# Substitutions in a nanobody against a Streptomyces RICIN domain-containing protein

The target is a RICIN domain-containing protein from Streptomyces.

Target sequence: WPDNGKSNQHWAFQSTGDGYHTITCVGSGKVLDVAGSSTADGAPVVQSIADGRASQQWQLRPQTGGEFALANRNSGKVLDVKGGSTADGVALIQYRDVGSSNQRWTFQRVTG

Starting nanobody (VHH), numbered sequentially along the chain: DVQLVESGGGLVQPGGSLRLSCAASGRSISDLASGWFRQAPGKAREFVVAIYEDGSTLDAVSLEGRFTISRDNAKNTVYLQINSLRPEDTAVYYCASWDLSGYYRITLGGGSIYWGQGTLVTVSS

Predicted complex (target, then binder):
Amino acid sequence: WPDNGKSNQHWAFQSTGDGYHTITCVGSGKVLDVAGSSTADGAPVVQSIADGRASQQWQLRPQTGGEFALANRNSGKVLDVKGGSTADGVALIQYRDVGSSNQRWTFQRVTG
Amino acid sequence: DVQLVESGGGLVQPGGSLRLSCAASGRSISDLASGWFRQAPGKAREFVVAIYEDGSTLDAVSLEGRFTISRDNAKNTVYLQINSLRPEDTAVYYCASWDLSGYYRITLGGGSIYWGQGTLVTVSS
Repeated sequence: WPDNGKSNQHWAFQSTGDGYHTITCVGSGKVLDVAGSSTADGAPVVQSIADGRASQQWQLRPQTGGEFALANRNSGKVLDVKGGSTADGVALIQYRDVGSSNQRWTFQRVTG
Repeated sequence: DVQLVESGGGLVQPGGSLRLSCAASGRSISDLASGWFRQAPGKAREFVVAIYEDGSTLDAVSLEGRFTISRDNAKNTVYLQINSLRPEDTAVYYCASWDLSGYYRITLGGGSIYWGQGTLVTVSS
């Protein structure tokens, strides 16, 4: 399951153009995607086999506190932790950007 | 480490132009995304513009295209061109960079951006 802020899962970014990236789970080789290429608020974020579609592409939008919103190319919505929880295993969704802390992400480099 | 040092700030008249520079050391900016933020007196720091590693840019919509980011990889330097300066553009301007080339844990909160110390731009009324 995708890291919702607390797990040891590792992710790699690959540029797809126009400032968008795929976000690949190192362990599974799958990329972050939105279920069914949905544009709806609350749609689940899932792992899928990479196939180039827009729902698998995310733009890192810098924010005032030095964190990022992750905006989906297909829907324009941002990666969100359902219910605002920081616990491992909580579902990830896309949702309209409301500026809340559960939509603001940082990246900690994994050192060898 | 990446270290970022801004320069080029100063006093300018309304309607003028200014180019800010951000000299990077420790890492090549060709491997990084970079951007500019600003903080006006008494206000929160706000995003101005970014350039991604693929050369594409993201502008803050409210700035009406008056701010242009560029970079010179050979000089390891990021630039901000500010045109048609207005008194409300008075702020400390900060250079920023972030790295997406490795493996990462993605978490809520914290910081992943390298920041410069800032350079002051004053637009006299």

All structures and binding outcomes here are computational predictions, not measurements.

## Design 1: D54T+L100R

In the starting nanobody, the first parent, CDR2 Asp54 hydrogen bonds to target Ser15 and the backbone of Asp18 and Gly19. CDR3 Leu100 sits against target Phe13, His21, Leu60 and Phe107.

The design ranks far lower, and no reliable bound arrangement emerges. Burying a charge among mostly hydrophobic residues is probably costly, and threonine may not reproduce aspartate's hydrogen bonds, but the two effects cannot be separated.

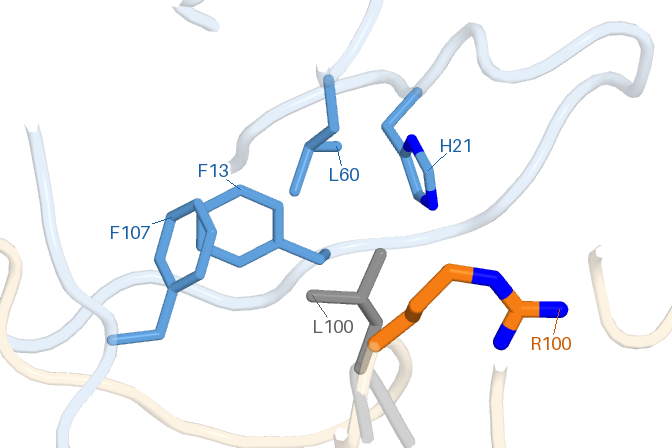
L100R beside target Phe13, His21, Leu60 and Phe107, with the old side chain gray, the new one orange and target residues blue. Throughout, dashed lines are the polar contacts of just the one model drawn; only those that persist from model to model count as bonds in the text.

## Design 2: G109K

Gly109 in CDR3 uses its backbone to hydrogen bond with target Thr106 and the backbone of Arg104.

With lysine here, the design ranks lower than the parent. The bond to target Thr106 survives, but the one to Arg104 goes, and binder Asp54 loses its bond to target Ser15. Glycine may allow a backbone shape that lysine adopts less easily.

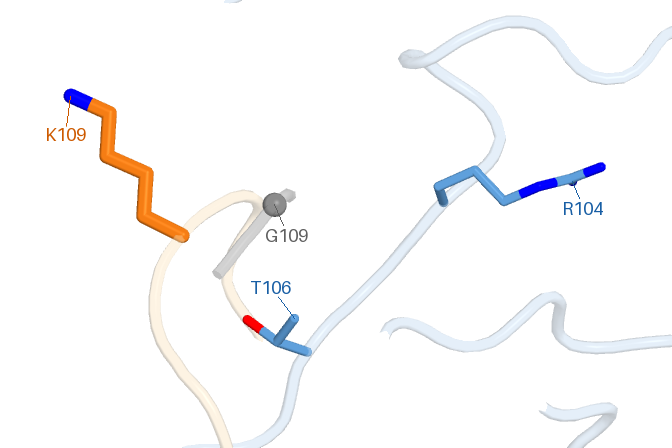
G109K with target Arg104 and Thr106.

## Design 3: G110L

The next CDR3 residue, Gly110, only grazes target Gly65, Glu67 and Thr106.

This substitution ranks lower. Leucine gains contact with target Gly65, while binder Gly109 loses its hydrogen bond to target Thr106. The added bulk seems to disturb the neighboring backbone for little return.

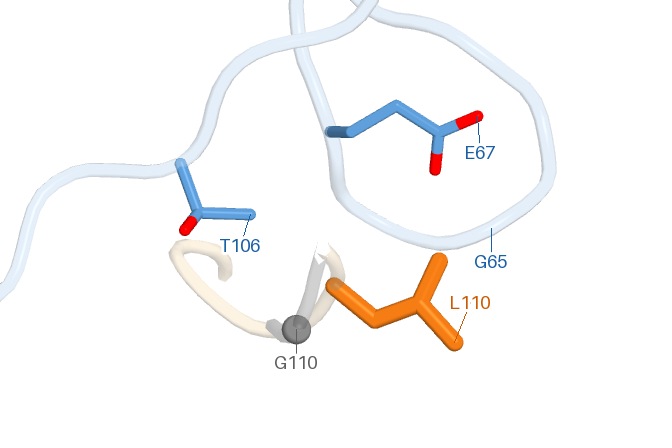
G110L near target Gly65, Glu67 and Thr106.

## Design 4: S56K

Ser56 in CDR2 rests against target Asp18 and hydrogen bonds to the backbone of Gly19.

The result ranks far below the parent, with no dependable model of the complex. Although lysine could in principle pair with target Asp18, the site probably needs a short hydroxyl-bearing side chain close to the target backbone.

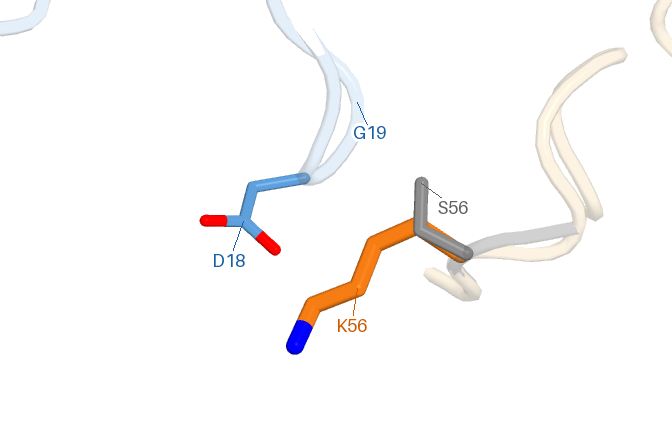
S56K beside target Asp18 and Gly19.

## Design 5: S101Y

CDR3 Ser101 makes only glancing contact with target Arg109.

Tyrosine ranks lower. Its backbone hydrogen bonds to target Arg109, but the ring finds no steady packing partner. The contacts do not explain the drop.

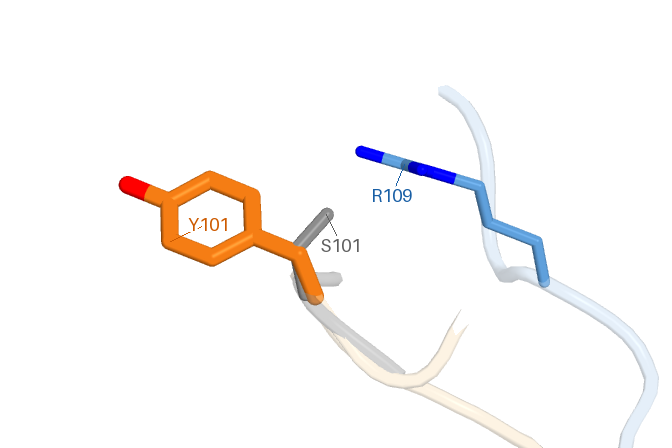
S101Y with target Arg109.

## Design 6: G102E

Gly102 in CDR3 lies at the edge of contact with target Trp11, Ala12 and Arg109.

The design comes in below the parent. Glutamate lies against target Arg109 and forms a salt bridge with it, yet hydrogen bonds disappear between binder Tyr104 and that arginine, and between binder Gly109 and target Arg104. A surface salt bridge may not repay the cost of stripping water from its charges.

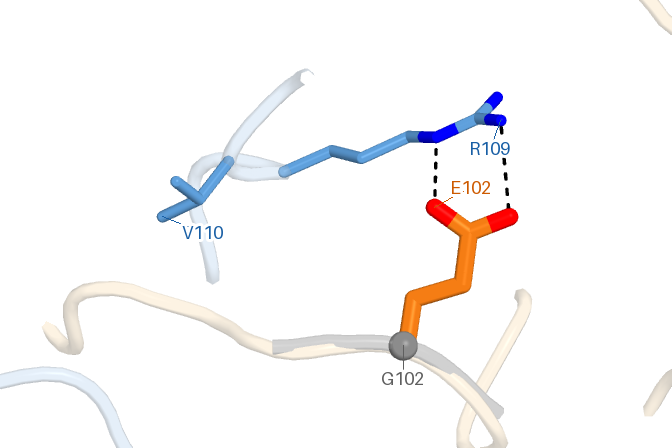
G102E near target Arg109 and Val110.

## Design 7: L108N

CDR3 Leu108 nestles against target Val81, Asn102 and Trp105.

Swapping it for asparagine lowers the ranking. The new residue merely brushes target Thr106, binder Gly109 loses its backbone bond to target Arg104, and binder Leu100 leaves target Phe13. Asparagine is similar in size but polar, so lost hydrophobic packing is the likely cause.

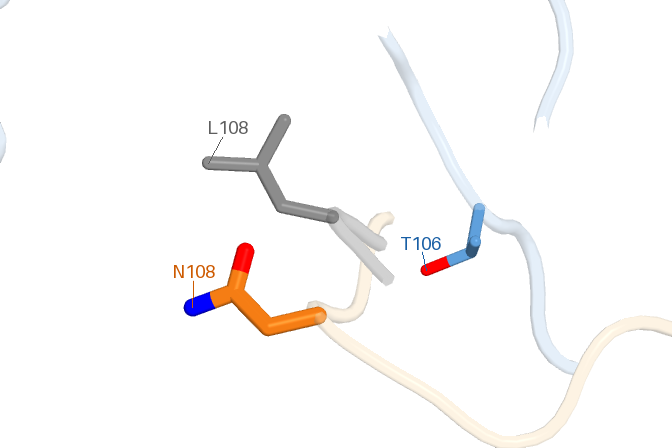
L108N beside target Thr106, with the old binder laid onto the new pose.

## Design 8: G102Y

This substitution puts tyrosine at CDR3 Gly102, which sits lightly against target Trp11, Ala12 and Arg109.

It ranks higher, and the design becomes the parent. The ring lies against target Arg109, which gives up its salt bridge to binder Asp99 and its hydrogen bond to binder Tyr104, but is also no longer near the like charge of binder Arg27. Aromatic rings pair well with arginine. That packing, perhaps with reduced repulsion, may explain why tyrosine helps where glutamate does not.

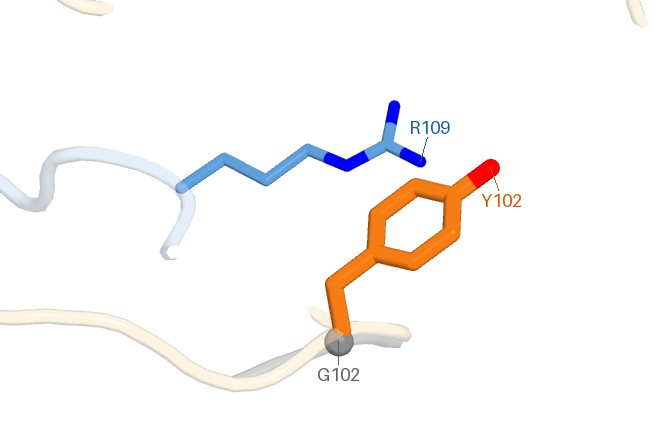
G102Y with target Arg109.

## Design 9: L58Y

In the parent, now carrying G102Y, CDR2 Leu58 touches target Gln59 and Arg61.

The ranking is about unchanged, so leucine stays. Tyrosine contacts target Arg61 and Pro62, while binder Tyr52 picks up target Gln59. This looks like an even trade.

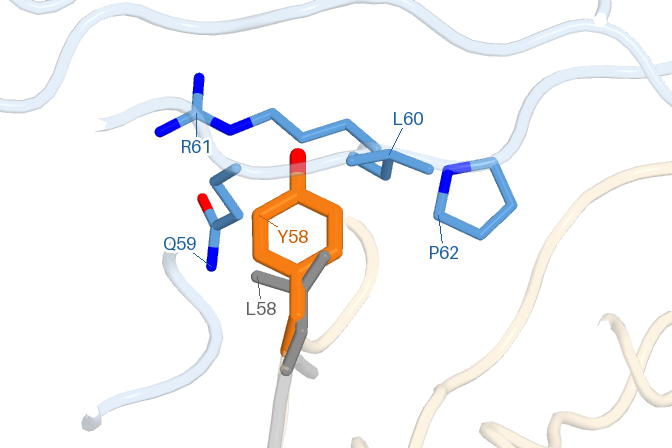
L58Y alongside target Gln59, Leu60, Arg61 and Pro62.

## Design 10: L100Y

CDR3 Leu100 contacts target Phe13, His21 and Leu60 in this parent.

The tyrosine version ranks far lower. It keeps those partners and adds a backbone hydrogen bond with target Phe13, while binder Tyr103 loses its packing against target Val110. The larger ring may strain the loop, though the contacts alone do not account for so large a fall.

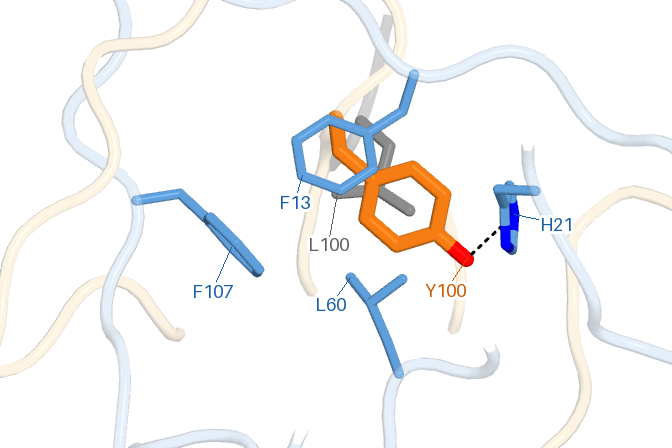
L100Y among target Phe13, His21, Leu60 and Phe107.

## Design 11: D99W

With G102Y in place, CDR3 Asp99 has no consistent contact with the target.

Tryptophan drops the design far below the parent. It reaches target Arg109, but neighboring binder Leu100 loses target Phe13. Aspartate may help shape the loop, or the bulky ring may displace it. Either way, a residue without target contacts is not necessarily free to change.

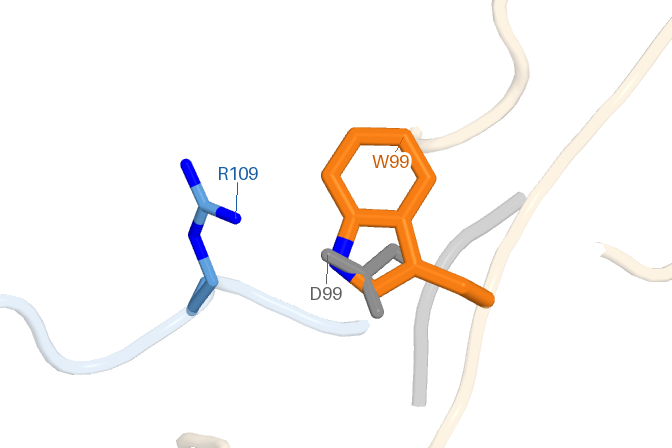
D99W with target Arg109.

## Design 12: L100V+G109S

Both positions are in CDR3. Binder Leu100 lies against target Phe13, His21 and Leu60, and the backbone of binder Gly109 bonds to target Arg104 and Thr106.

Together the substitutions rank far lower, and the nanobody cannot be placed with confidence. Valine may be too short for the patch, and serine may restrict the backbone. Both ideas fit the earlier substitutions at these positions, but neither is tested alone.

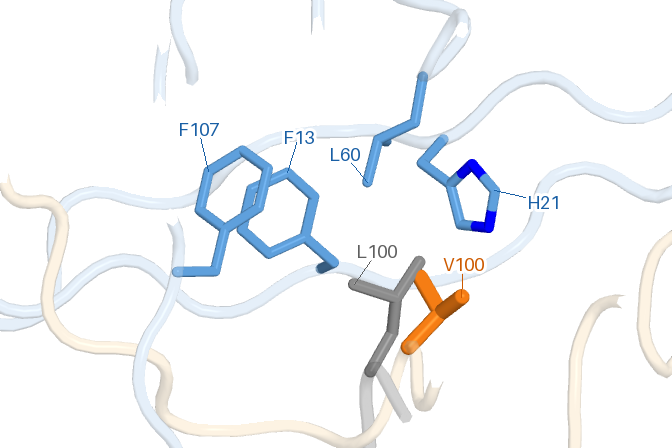
L100V among target Phe13, His21, Leu60 and Phe107.

## Design 13: L108Y

Here tyrosine replaces CDR3 Leu108, which covers target Val81, Asn102 and Trp105.

The design ranks much lower. Tyrosine keeps target Val81 and reaches Thr86, but leaves Asn102 and Trp105. Binder Ile106 also loses target Phe13, and binder Gly109 its bond to target Arg104. Taken with L108N, this suggests that the site needs leucine's shape as well as its hydrophobicity.

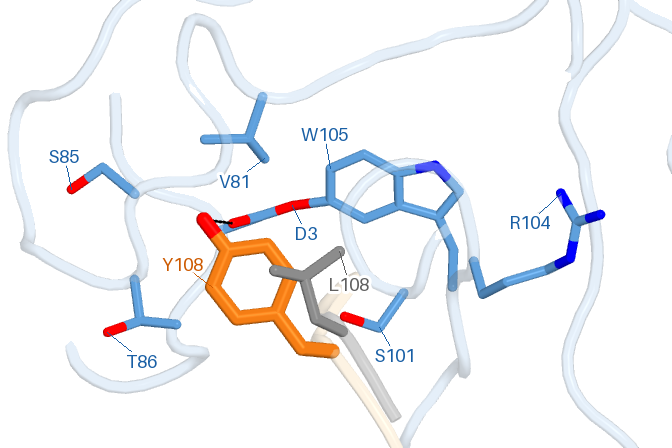
L108Y with nearby target residues including Val81, Thr86, Arg104 and Trp105.

## Design 14: Y104D

CDR3 Tyr104 lies across target Phe13, Phe107, Gln108 and Arg109, and its backbone pairs with that of target Trp11.

Aspartate ranks far lower and yields no trustworthy pose. Any attraction to target Arg109 apparently cannot replace a broad ring covering hydrophobic surface.

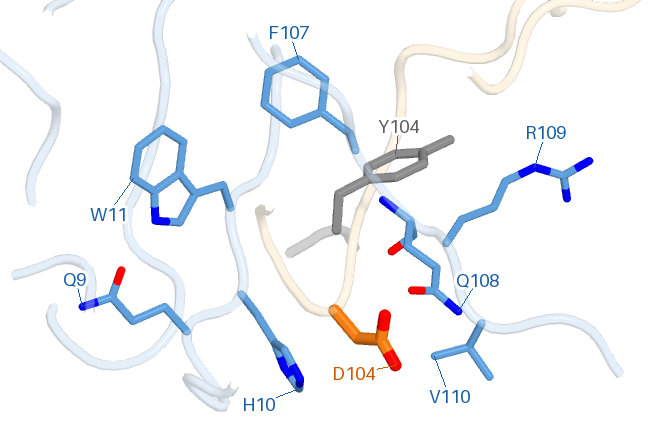
Y104D with nearby target residues including Trp11, Phe107, Gln108 and Arg109.

## Design 15: Y103E+I113M

In CDR3, Tyr103 touches target Ala12, Val26 and Val110, sharing a backbone hydrogen bond with the last. Binder Ile113 rests on target Gly66 and Phe68.

The pair ranks higher, and both substitutions join G102Y in the parent. Glutamate packs less widely but retains target Val26 and the backbone bond. Methionine keeps isoleucine's partners and adds target Pro62. Its longer, flexible chain may fit that patch better, while glutamate may suit a partly exposed position, but neither can be credited separately.

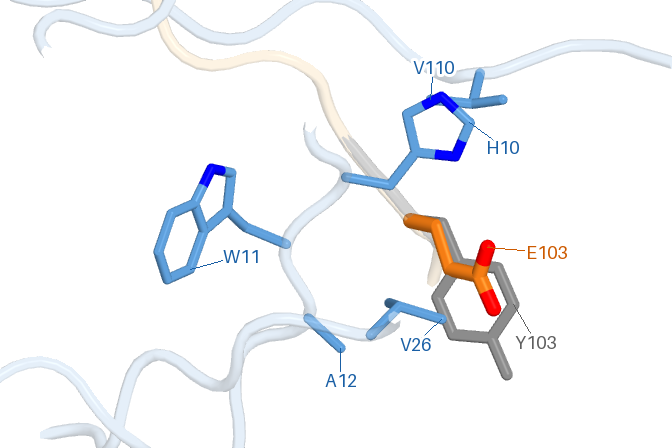
Y103E near target His10, Trp11, Ala12, Val26 and Val110.

## Design 16: A33G

Ala33 in CDR1 makes no lasting contact with the target.

Glycine ranks above the parent and is carried forward. It has no steady target contact either, but others appear: binder Phe37 meets target Gln63, binder Tyr52 packs against target Leu60, and binder Thr107 hydrogen bonds to target Gln108. The effect is presumably indirect, with removal of a methyl group letting the binding surface settle.

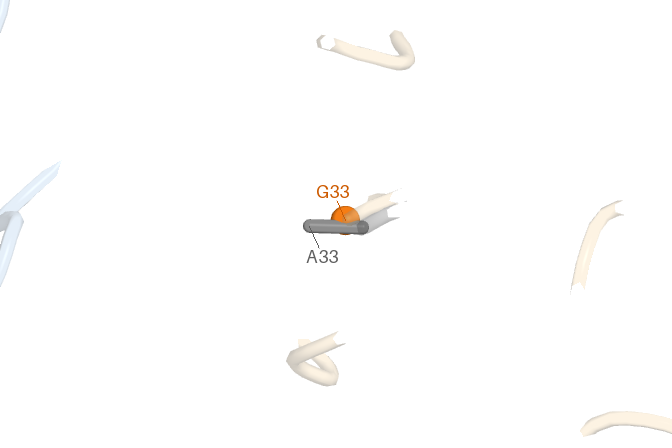
A33G, with no target residue close enough to be drawn.

## Design 17: I106G+L108D

CDR3 Ile106 sits among target Trp11, Phe13, Trp105 and Phe107, while binder Leu108 contacts target Val81, Asn102 and Trp105.

This combination ranks lower. Glycine only skims target Trp11, Thr106 and Phe107, and aspartate scarcely reaches target Thr86 and Thr106. Binder Leu100 also loses target Phe107. Reduced hydrophobic packing is the likely reason, although each substitution's share is unknown.

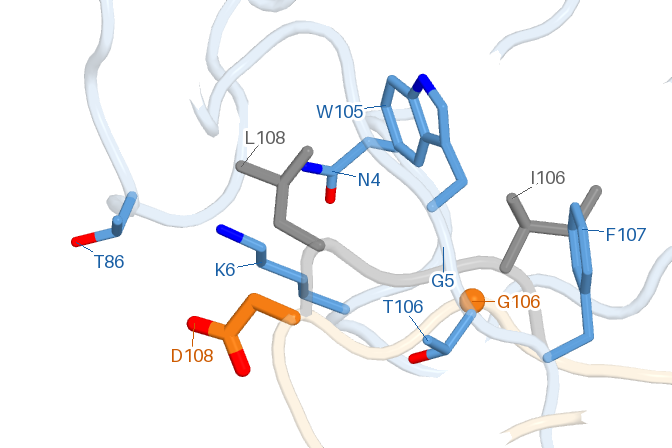
I106G+L108D with nearby target residues including Thr86, Trp105, Thr106 and Phe107.

## Design 18: L58M

In the current parent, CDR2 Leu58 leans on target Arg61.

Methionine ranks about level with leucine and is not kept. It holds the same contact, while binder Phe37 loses target Gln63 and binder Thr107 loses target Gln108. As with L58Y, the position seems to tolerate different sizeable, uncharged side chains.

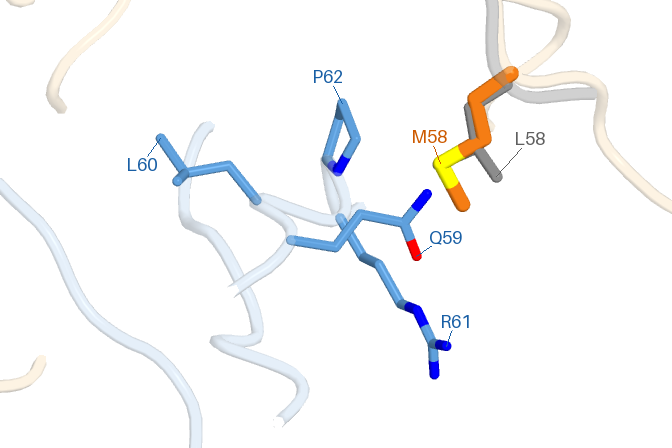
L58M alongside target Gln59, Leu60, Arg61 and Pro62.

## The final design: A33G+G102Y+Y103E+I113M

The best overall is design 16, which ranks far higher than the starting nanobody and has a confidently predicted interface.

Final sequence: DVQLVESGGGLVQPGGSLRLSCAASGRSISDLGSGWFRQAPGKAREFVVAIYEDGSTLDAVSLEGRFTISRDNAKNTVYLQINSLRPEDTAVYYCASWDLSYEYRITLGGGSMYWGQGTLVTVSS

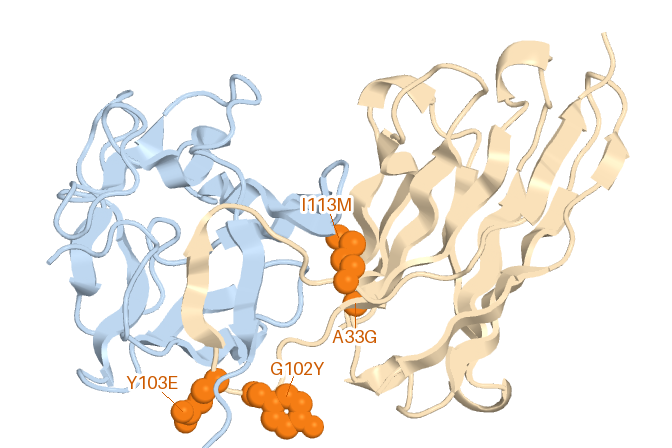
The whole final complex, with the target pale blue, the binder pale orange and side chains that differ from the start as orange spheres.

## What this target wants from a binder

The predictions favor a CDR3 that lays well-fitted hydrophobic side chains over the target's aromatic surface. Binder Leu100, Tyr104 and Ile106 converge on target Phe13 and Phe107, and binder Leu108 covers target Val81 and Trp105. Binder Trp98 and Met113 occupy a second patch at target Pro62 and Phe68. Backbone hydrogen bonds from binder Glu103, Arg105, Thr107 and Gly109 align the loop with the target stretch from Arg104 to Val110.

Around that core, the favored designs keep short polar side chains at binder 54 and 56, facing the target loop around Gly19. They also place tyrosine at binder 102 against target Arg109 and glycine at binder 33. Binder Glu103 and Met113 are supported only as a pair, while binder 58 accepts leucine, methionine or tyrosine about equally.

The predictions argue against replacing the leucines at binder 100 and 108 with polar, charged or larger residues, or adding side chains at binder Gly109 and Gly110. They also disfavor lysine at binder 56, large aromatics at 99 and 101, and acidic residues at 102 and 104. Several lower-ranked designs gain a contact while losing others, so judge each new contact by what happens to the packing and backbone bonds around it.